# Binder substitutions at a helix and strand site of a universal stress protein

A leucine on one helix of the target, a universal stress protein, is surrounded by side chains from several helices of an 84-residue minibinder. Nearby, a strand of the binder pairs with a strand of the target. All structures and binding effects described here are computed, not measured.

Target sequence: MYQKIVVPIDNSDTAAAAFDHALALAQLAKSELILLHVSDISRATIASSVMPGLDLPSYDEQRDRVEGEIQAMLDRLSLQAQNQGIACSNRLIEQRGGNAADALLKAAALVHADLIVMGTHGYSGFMHLIFGSMAESLLHRTTIPVLLVRLNEDDDE

Starting binder sequence: SPLAAFSRLIRFLARGDIFINHPSPRGREDFLKFFRDEEVLERGIEIIRGLLPPDEAEEAVEEFEEDWEELVEELEEELEEAEQ

Co-folded model of the target and the binder:
């Protein structure tokens, strides 16, 4: 039971907490971890330059840099898990628009995940707003159980 | 530190701030079955003993076992409430 755990990853503190909890749970269950990130690449490169004399990276160059940073983080977390004896793989999923939760759930189903561990902010003032649209959509659509790791008032420590 | 992460997980679970979302009652039942499995509990104890000196390990194991029992009780109560 809980042989294949999917962990949605980004560069947030909630994702880091989710990974820490999933890794500890995997040690108890002898689980495999699968780290997933959904990247939206729907913006096409604008063919014409509208700002002459401004030396800015293109949208594609900025996207490639961010995806490179996310991939490097996925690789580091996978290695951390592997160094603790936990089988861990990762995948950066590129999509062109659409629902990120659907993409994540489809990938989780393809690997036969039996648990999703994900982070959320869940405390005063912003609880409903802190459930991002992806997390809320995932919870409404999932057929796979989800363990939510709440990052709450303990932030003050 | 693997010990710090392990301790945070168990205290998180024991506090009863667990949210398990599943479209059927199976998710909570499976989670309870996992934590009722004595092999899982014994593995947790073995991990703690591997990470701490023996005198500190015994105290930590007692706390872990108490937190584990509270978690199982909380999951049992949540399952009973959800079935109503």
């Amino acid at each position: 039971m809980y042989q294949k755990i999917v962990v949605p990853i980004d560069n947030s503190d909630t994702a880091a907490a989710a990974f820490d909890h999933a890794l500890a749970l995997a040690q108890l269950a002898k689980s495999e971890l699968i780290l997933l990130h959904v990247s939206d690449i729907s913006r096409a490169t604008i063919a014409s330059s509208v700002m002459p004399g401004l030396d800015l990276p293109s949208y594609d160059e900025q996207r490639d840099r961010v995806e490179g940073e996310i991939q490097a983080m996925l690789d580091r977390l996978s290695l951390q898990a592997q160094n603790q004896g936990i089988a861990c793989s990762n995948r950066l999923i590129e999509q062109r628009g659409g629902n990120a939760a659907d993409a994540l759930l489809k990938a989780a189903a393809l690997v036969h995940a039996d648990l999703i561990v994900m982070g959320t902010h869940g405390y005063s003032g912003f609880m409903h707003l802190i459930f991002g649209s992806m997390a809320e959509s995932l919870l409404h659509r999932t057929t796979i159980p989800v363990l939510l790791v709440r990052l709450n008032e303990d932030d003050d420590e | 530190s693997p010990l710090a992460a392990f301790s945070r997980l168990i205290r998180f679970l024991a506090r009863g701030d667990i949210f398990i979302n599943h479209p059927s009652p199976r998710g909570r039942e499976d989670f309870l079955k996992f934590f009722r499995d004595e092999e899982v509990l014994e593995r947790g104890i073995e991990i703690i003993r591997g990470l701490l000196p023996p005198d500190e390990a015994e105290e930590a194991v007692e706390e872990f076992e108490e937190d584990w029992e509270e978690l199982v009780e909380e999951l049992e109560e949540e399952l009973e409430e959800a079935e109503q």

Each variant is compared with its parent, the best design up to that point. Substitutions are always in the binder, and the target's residues are marked as such.

## The helical face

L9Y/R15Y replaces a leucine lying against target H21, A24 and L25, and an arginine with no lasting contact. The variant is predicted to bind much more weakly. Y9 touches target D20 and A24, Y15 remains free, and the salt bridge from R8 to target D20 disappears. Tyrosine may be too bulky for the leucine's place.

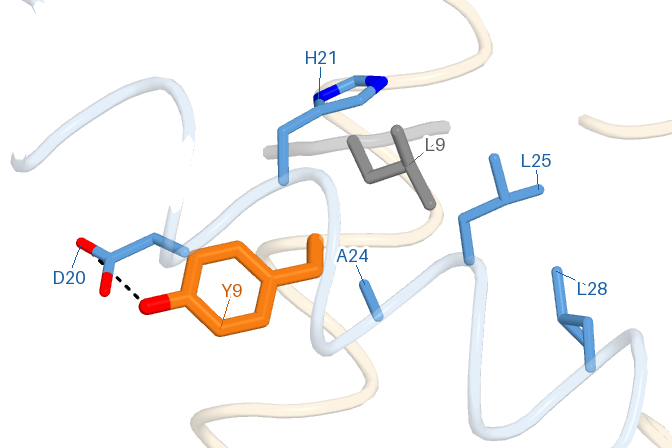
L9Y beside target D20, H21, A24 and L25, with the old side chain gray, the new one orange and target residues blue. Dashes in these pictures mark polar contacts in a single prediction; a bond that most other predictions lack is treated as absent in the text.

In F6L/R43Q/I47A, the original F6 covers target A24 and L28, and I47 meets target Q27. R43 lies along target L28 and K30 and hydrogen-bonds to that leucine's backbone. Predicted binding is far weaker. Q43 keeps the hydrogen bond, but L6 only grazes target Q27 and A47 reaches nothing. Positions 6, 34 and 43 all lose their packing against target L28, a likely cause.

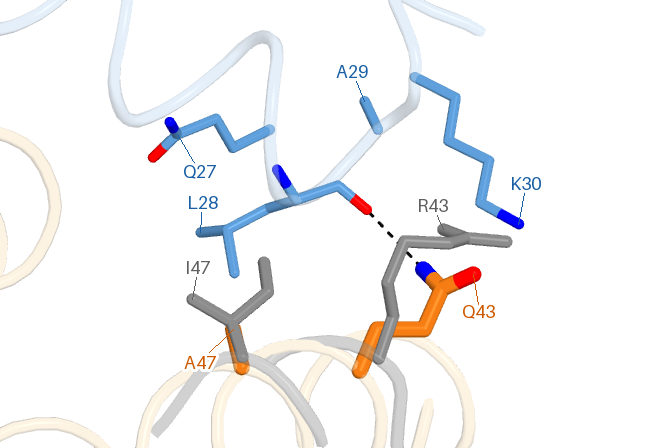
R43Q and I47A near target Q27, L28, A29 and K30.

R8N/F34E removes the salt bridge to target D20 and a ring that sits among target M1, Y2, L25, L28 and A29. Much weaker binding is predicted, and the complex cannot be modelled reliably. Burying a carboxylate in this nonpolar pocket is probably costly, though R8N may contribute.

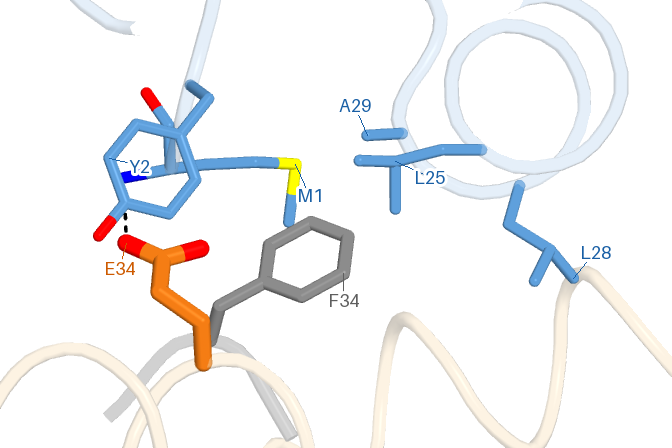
F34E among target M1, Y2, L25, L28 and A29.

## The strand pairing and the target's N-terminus

A5Y/N21V changes an alanine that brushes target D20 and A24, and an asparagine that contacts target L139 and hydrogen-bonds to its backbone. The pair is predicted to bind more weakly. Y5 bonds to the backbone of target D20 and H21, while R8 loses its salt bridge. V21 touches target F126 and L139 and retains the backbone pairing with target V146. With gains alongside losses, the contacts give no clear explanation.

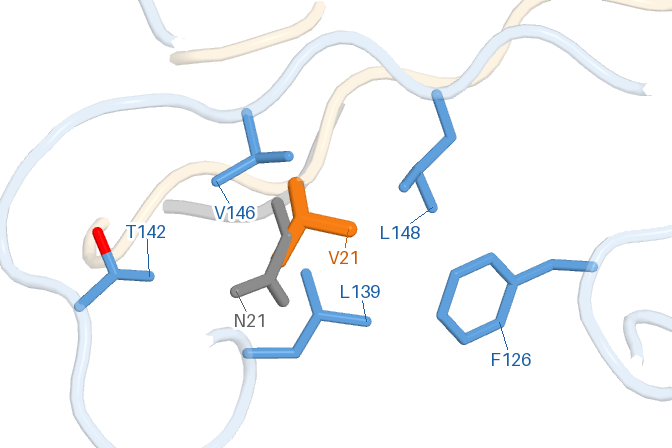
N21V with target F126, L139 and V146.

D30E/F31M alters the residues resting on target M1 and Y2, respectively; F31 also makes a backbone hydrogen bond to that tyrosine. The computed result is weaker binding. Both replacements only skim target Y2, suggesting a looser hold on the N-terminus.

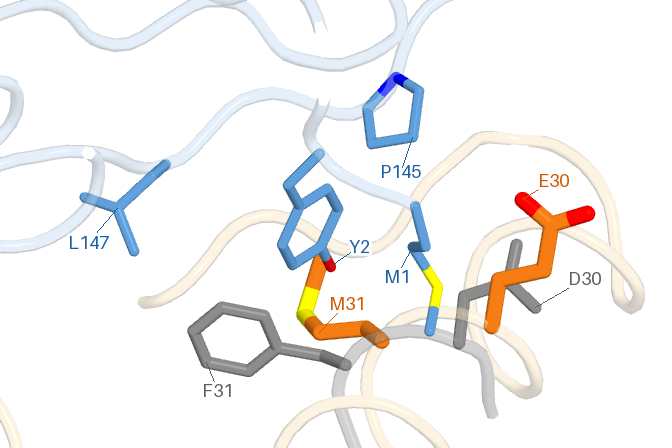
D30E and F31M near target M1, Y2 and L147.

I20R/H22L/D30W affects three contacts: I20 lightly touches target P145 through L147, H22 meets target P145 and bonds to the backbone of target T143, and D30 rests on target M1. The variant is expected to bind far more weakly. No dependable binding mode emerges, so the responsible substitution cannot be identified.

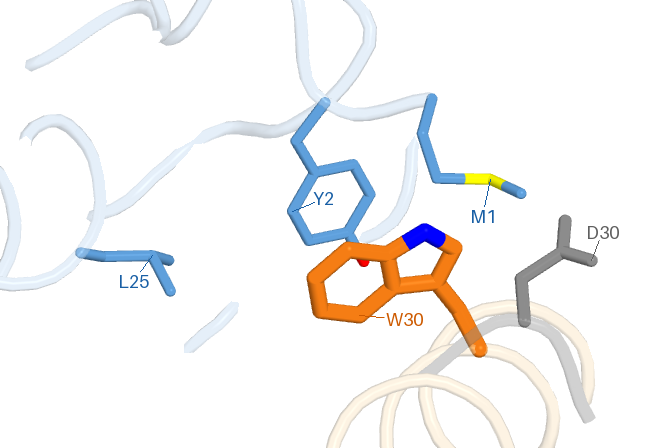
D30W beside target M1, Y2 and L25.

## The pocket and adjoining helix

L9E/F19P/F34I replaces the leucine on the target helix, the phenylalanine paired through its backbone with target L148, and the pocket ring. Predicted binding is much weaker, with the binder's placement uncertain. Each change is a plausible cause: glutamate brings charge to a nonpolar patch, proline lacks the backbone NH used in strand pairing, and isoleucine is smaller than the ring.

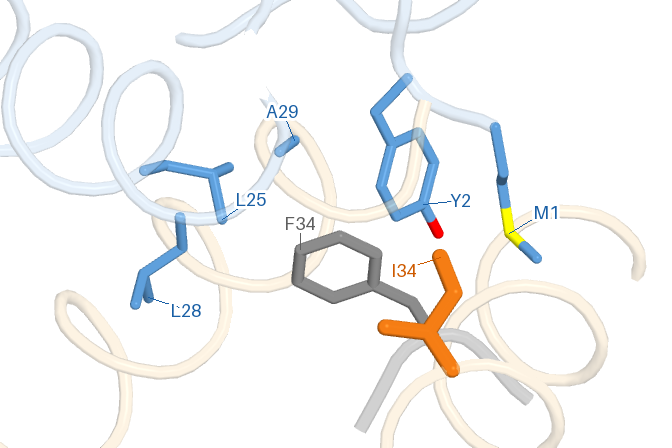
F34I among target M1, Y2, L25, L28 and A29, with the variant overlaid on the earlier design's pose.

F34V changes only the ring lying between the target's N-terminus and helix. This alone is predicted to make binding far weaker, and no reliable complex is found. Valine is nonpolar too, so the pocket appears to need phenylalanine's size or flat shape.

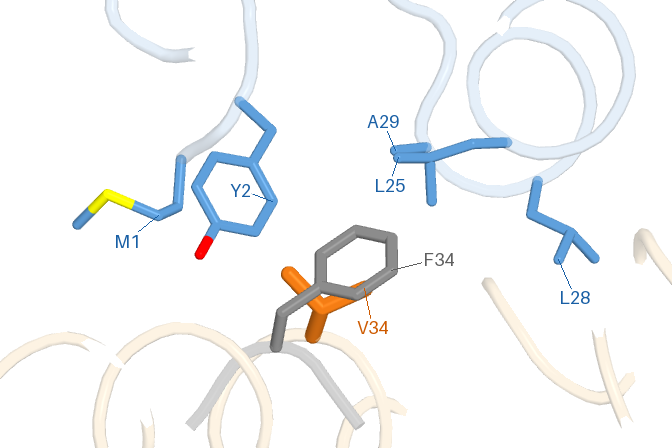
F34V among target M1, Y2, L25, L28 and A29.

F12H exchanges a ring that contacts target H21 and V149. The variant is predicted to bind more tightly and becomes the parent. H12 hydrogen-bonds to target H21, and I18 now settles against target H21 and V149, although the R8 salt bridge is lost. A smaller, polar ring may satisfy the target histidine while leaving room for I18.

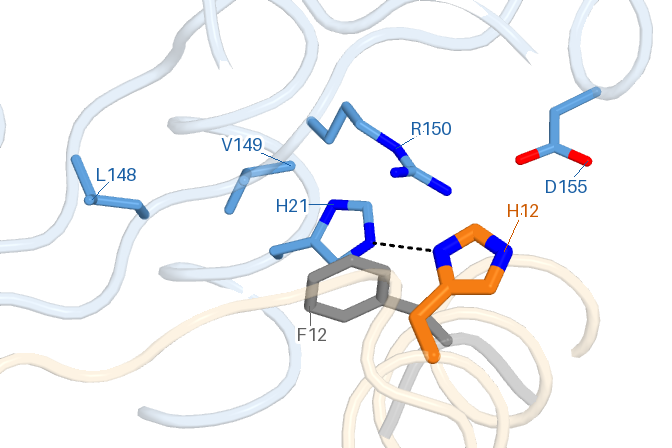
F12H near target H21, V149 and D155.

L9I/L13Y/F34Y alters the leucine against target H21, A24 and L25, a leucine just reaching target L147, and the pocket ring. Binding is computed to be much weaker, without a trustworthy pose. The pocket may not accommodate an added hydroxyl, but branching at position 9 or bulk at 13 could also be responsible.

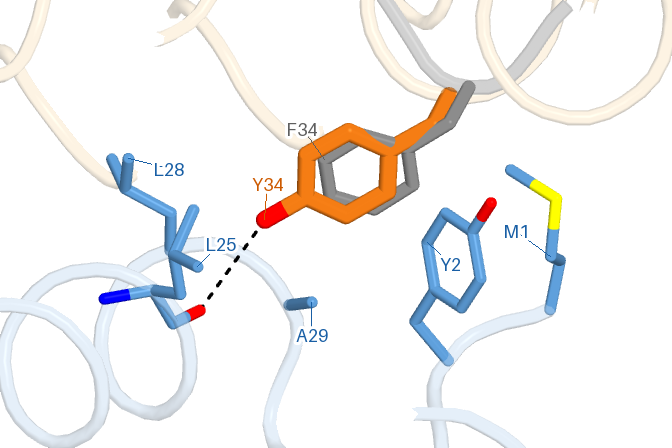
F34Y among target M1, Y2, L25, L28 and A29.

F64L/W68I shrinks two aromatics of the binder's fourth helix: W68 rests against target L28, and F64 grazes it. The prediction is much weaker binding. Neither replacement stays in contact with the target, and the returning R8 salt bridge does not compensate. Large rings are probably needed to reach the leucine from this helix, and may also support the binder's core.

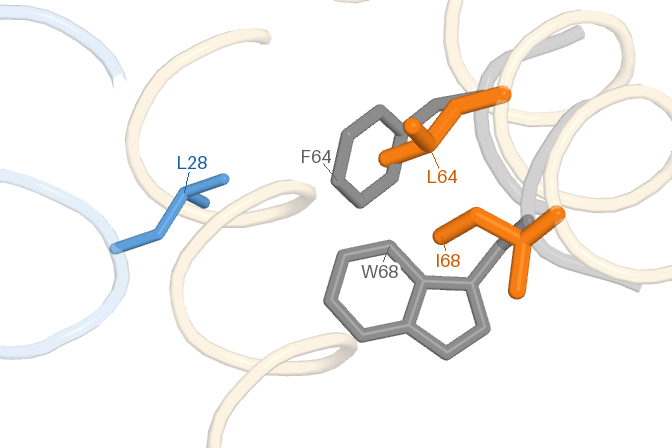
F64L and W68I beside target L28.

P23A/F34H replaces the proline lying along target T142 through P145, together with the pocket phenylalanine. This variant is predicted to bind far more weakly and has no well-defined placement. Histidine may be too polar for the pocket, although the loss of the proline could also matter.

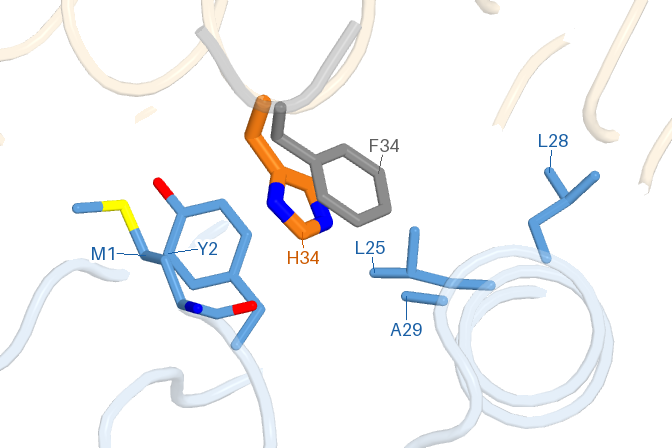
F34H among target M1, Y2, L25, L28 and A29.

## Along the helix and strand contacts

In A5Q/F6I/F19L, the outgoing A5 brushes target A24, F6 covers target A24, Q27 and L28, and F19 touches target L129 and L148. Tighter binding is predicted, and all three substitutions are carried forward. Q5 hydrogen-bonds to target D20 and reaches target L23, while I6 still covers target A24 and L28. L19 meets target F131 and keeps the strand pairing, and the R8 salt bridge returns. The gain may come from a better fit along the target helix, but no single substitution can be credited.

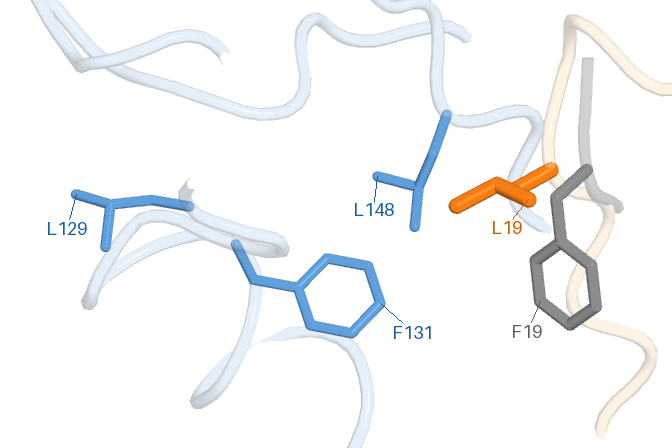
F19L near target L129, F131 and L148.

F31N removes a ring that now contacts target Y2 and L147. It is predicted to bind more weakly than its parent. N31 hydrogen-bonds to target Y2 but loses the packing, and F34 slips away from target L28. As with the earlier methionine, this suggests that an aromatic ring suits the position better.

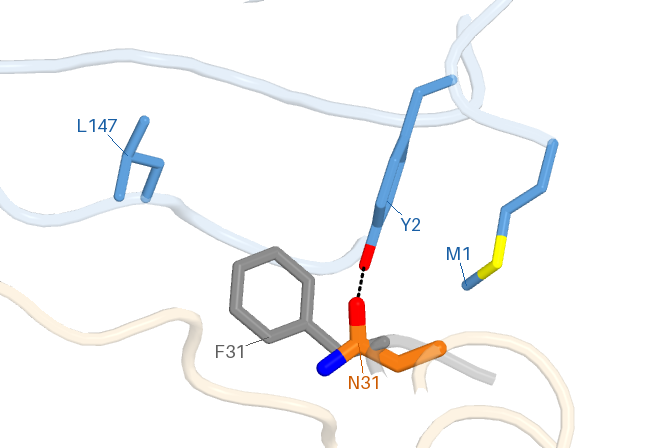
F31N with target M1, Y2 and L147.

A14K/N21S changes an alanine without persistent target contact and the asparagine beside target L139. The pair is expected to bind more tightly and becomes the parent. K14 makes no lasting contact, and S21 keeps only the backbone pairing with target V146. D17 regains a backbone bond to target R150 lost in the previous parent, while Q5 loses its hydrogen bond. Serine, smaller than asparagine or valine, may let the strands settle together, though its effect is not separated from the lysine's.

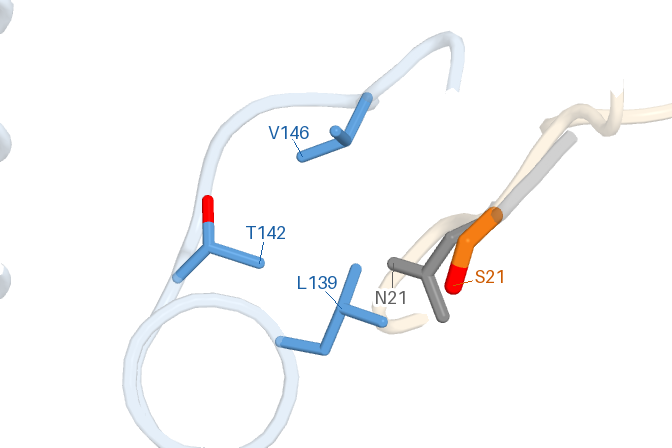
N21S near target L139, T142 and V146.

D17V/R28T replaces an aspartate that forms a salt bridge with target R150 and a hydrogen bond with target N152, plus an arginine that does not engage the target. Predicted binding is far weaker. V17 retains only the backbone bond to target R150, and I18 leaves target V149. The lost polar contacts are the likeliest cause, although R28T could affect the binder's fold.

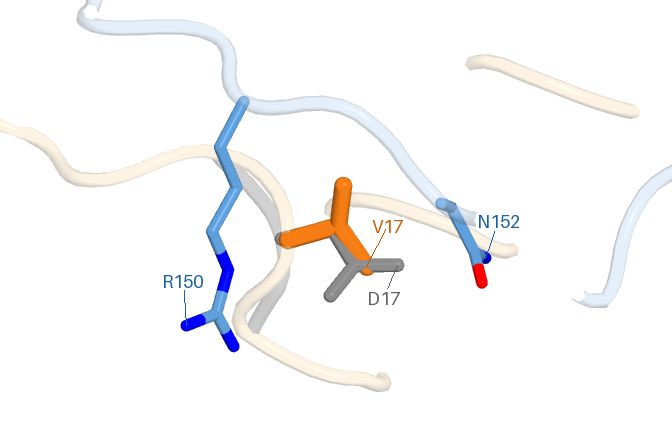
D17V beside target R150 and N152.

I6V trims one carbon from the side chain covering target A24 and L28. The variant is predicted to bind more weakly. V6 touches the same residues, so the contacts do not explain the difference; it may simply fill the space less well.

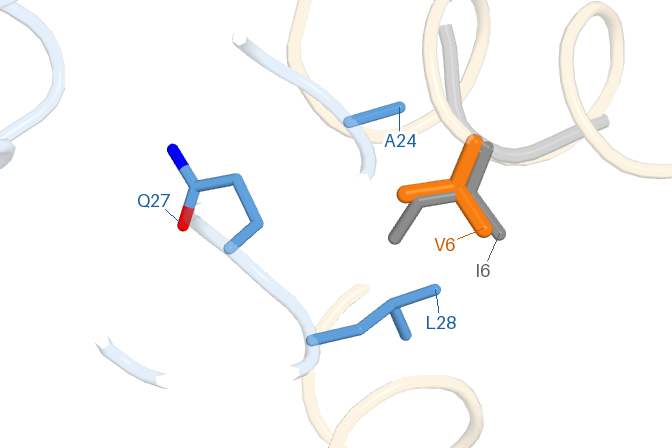
I6V against target A24, Q27 and L28.

H22M/R43D changes the histidine on target P145 and the arginine that grips target L28 despite the like charge of nearby target K30. Much weaker binding is predicted. M22 keeps the proline contact, and D43 forms a salt bridge with target K30 but gives up both the packing and the backbone hydrogen bond at target L28. Arginine's reach seems more valuable than charge matching, although neither substitution is tested alone.

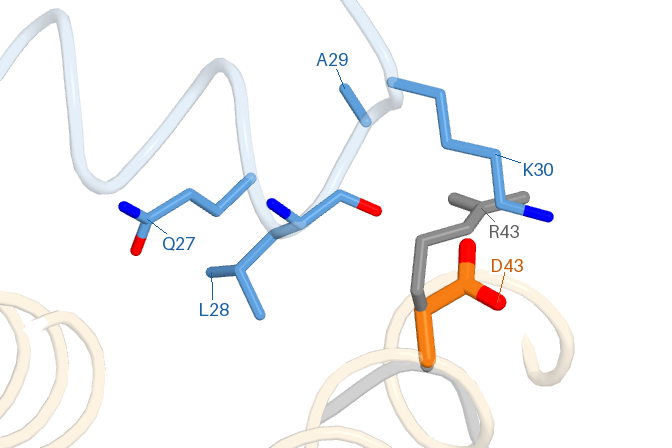
R43D near target Q27, L28, A29 and K30.

## The resulting design and the target's preferences

The best design carries A5Q/F6I/F12H/A14K/F19L/N21S. It is predicted to bind much more tightly than the starting binder, with a confidently modelled interface.

Final binder sequence: SPLAQISRLIRHLKRGDILISHPSPRGREDFLKFFRDEEVLERGIEIIRGLLPPDEAEEAVEEFEEDWEELVEELEEELEEAEQ

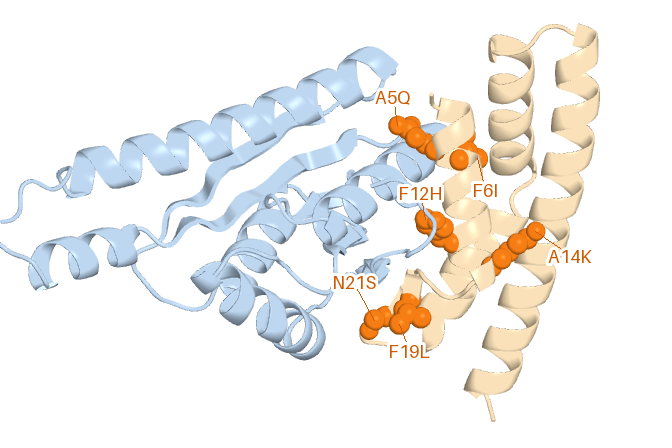
The whole final complex, with the target pale blue, the binder pale orange and side chains that differ from the start as orange spheres.

The predictions favor enclosing target L28 with large side chains: phenylalanine at binder position 34, tryptophan at 68 and arginine at 43. Along the same target helix, they favor isoleucine over valine at 6, leucine at 9, and histidine at 12 to hydrogen-bond with target H21. Target Y2 and L147 prefer an aromatic ring at 31.

The strand calls for intact backbone pairing at binder positions 17, 19 and 21, with aspartate at 17 facing target R150 and N152. Leucine at 19, serine at 21, glutamine at 5 and lysine at 14 are favored only as parts of combinations.

The changes to avoid are replacing F34, shrinking the side chains around target L28, and trading nonpolar packing for a polar bond at 31 or 43. Salt bridges alone are a poor guide, since the one from R8 to target D20 comes and goes without tracking predicted binding.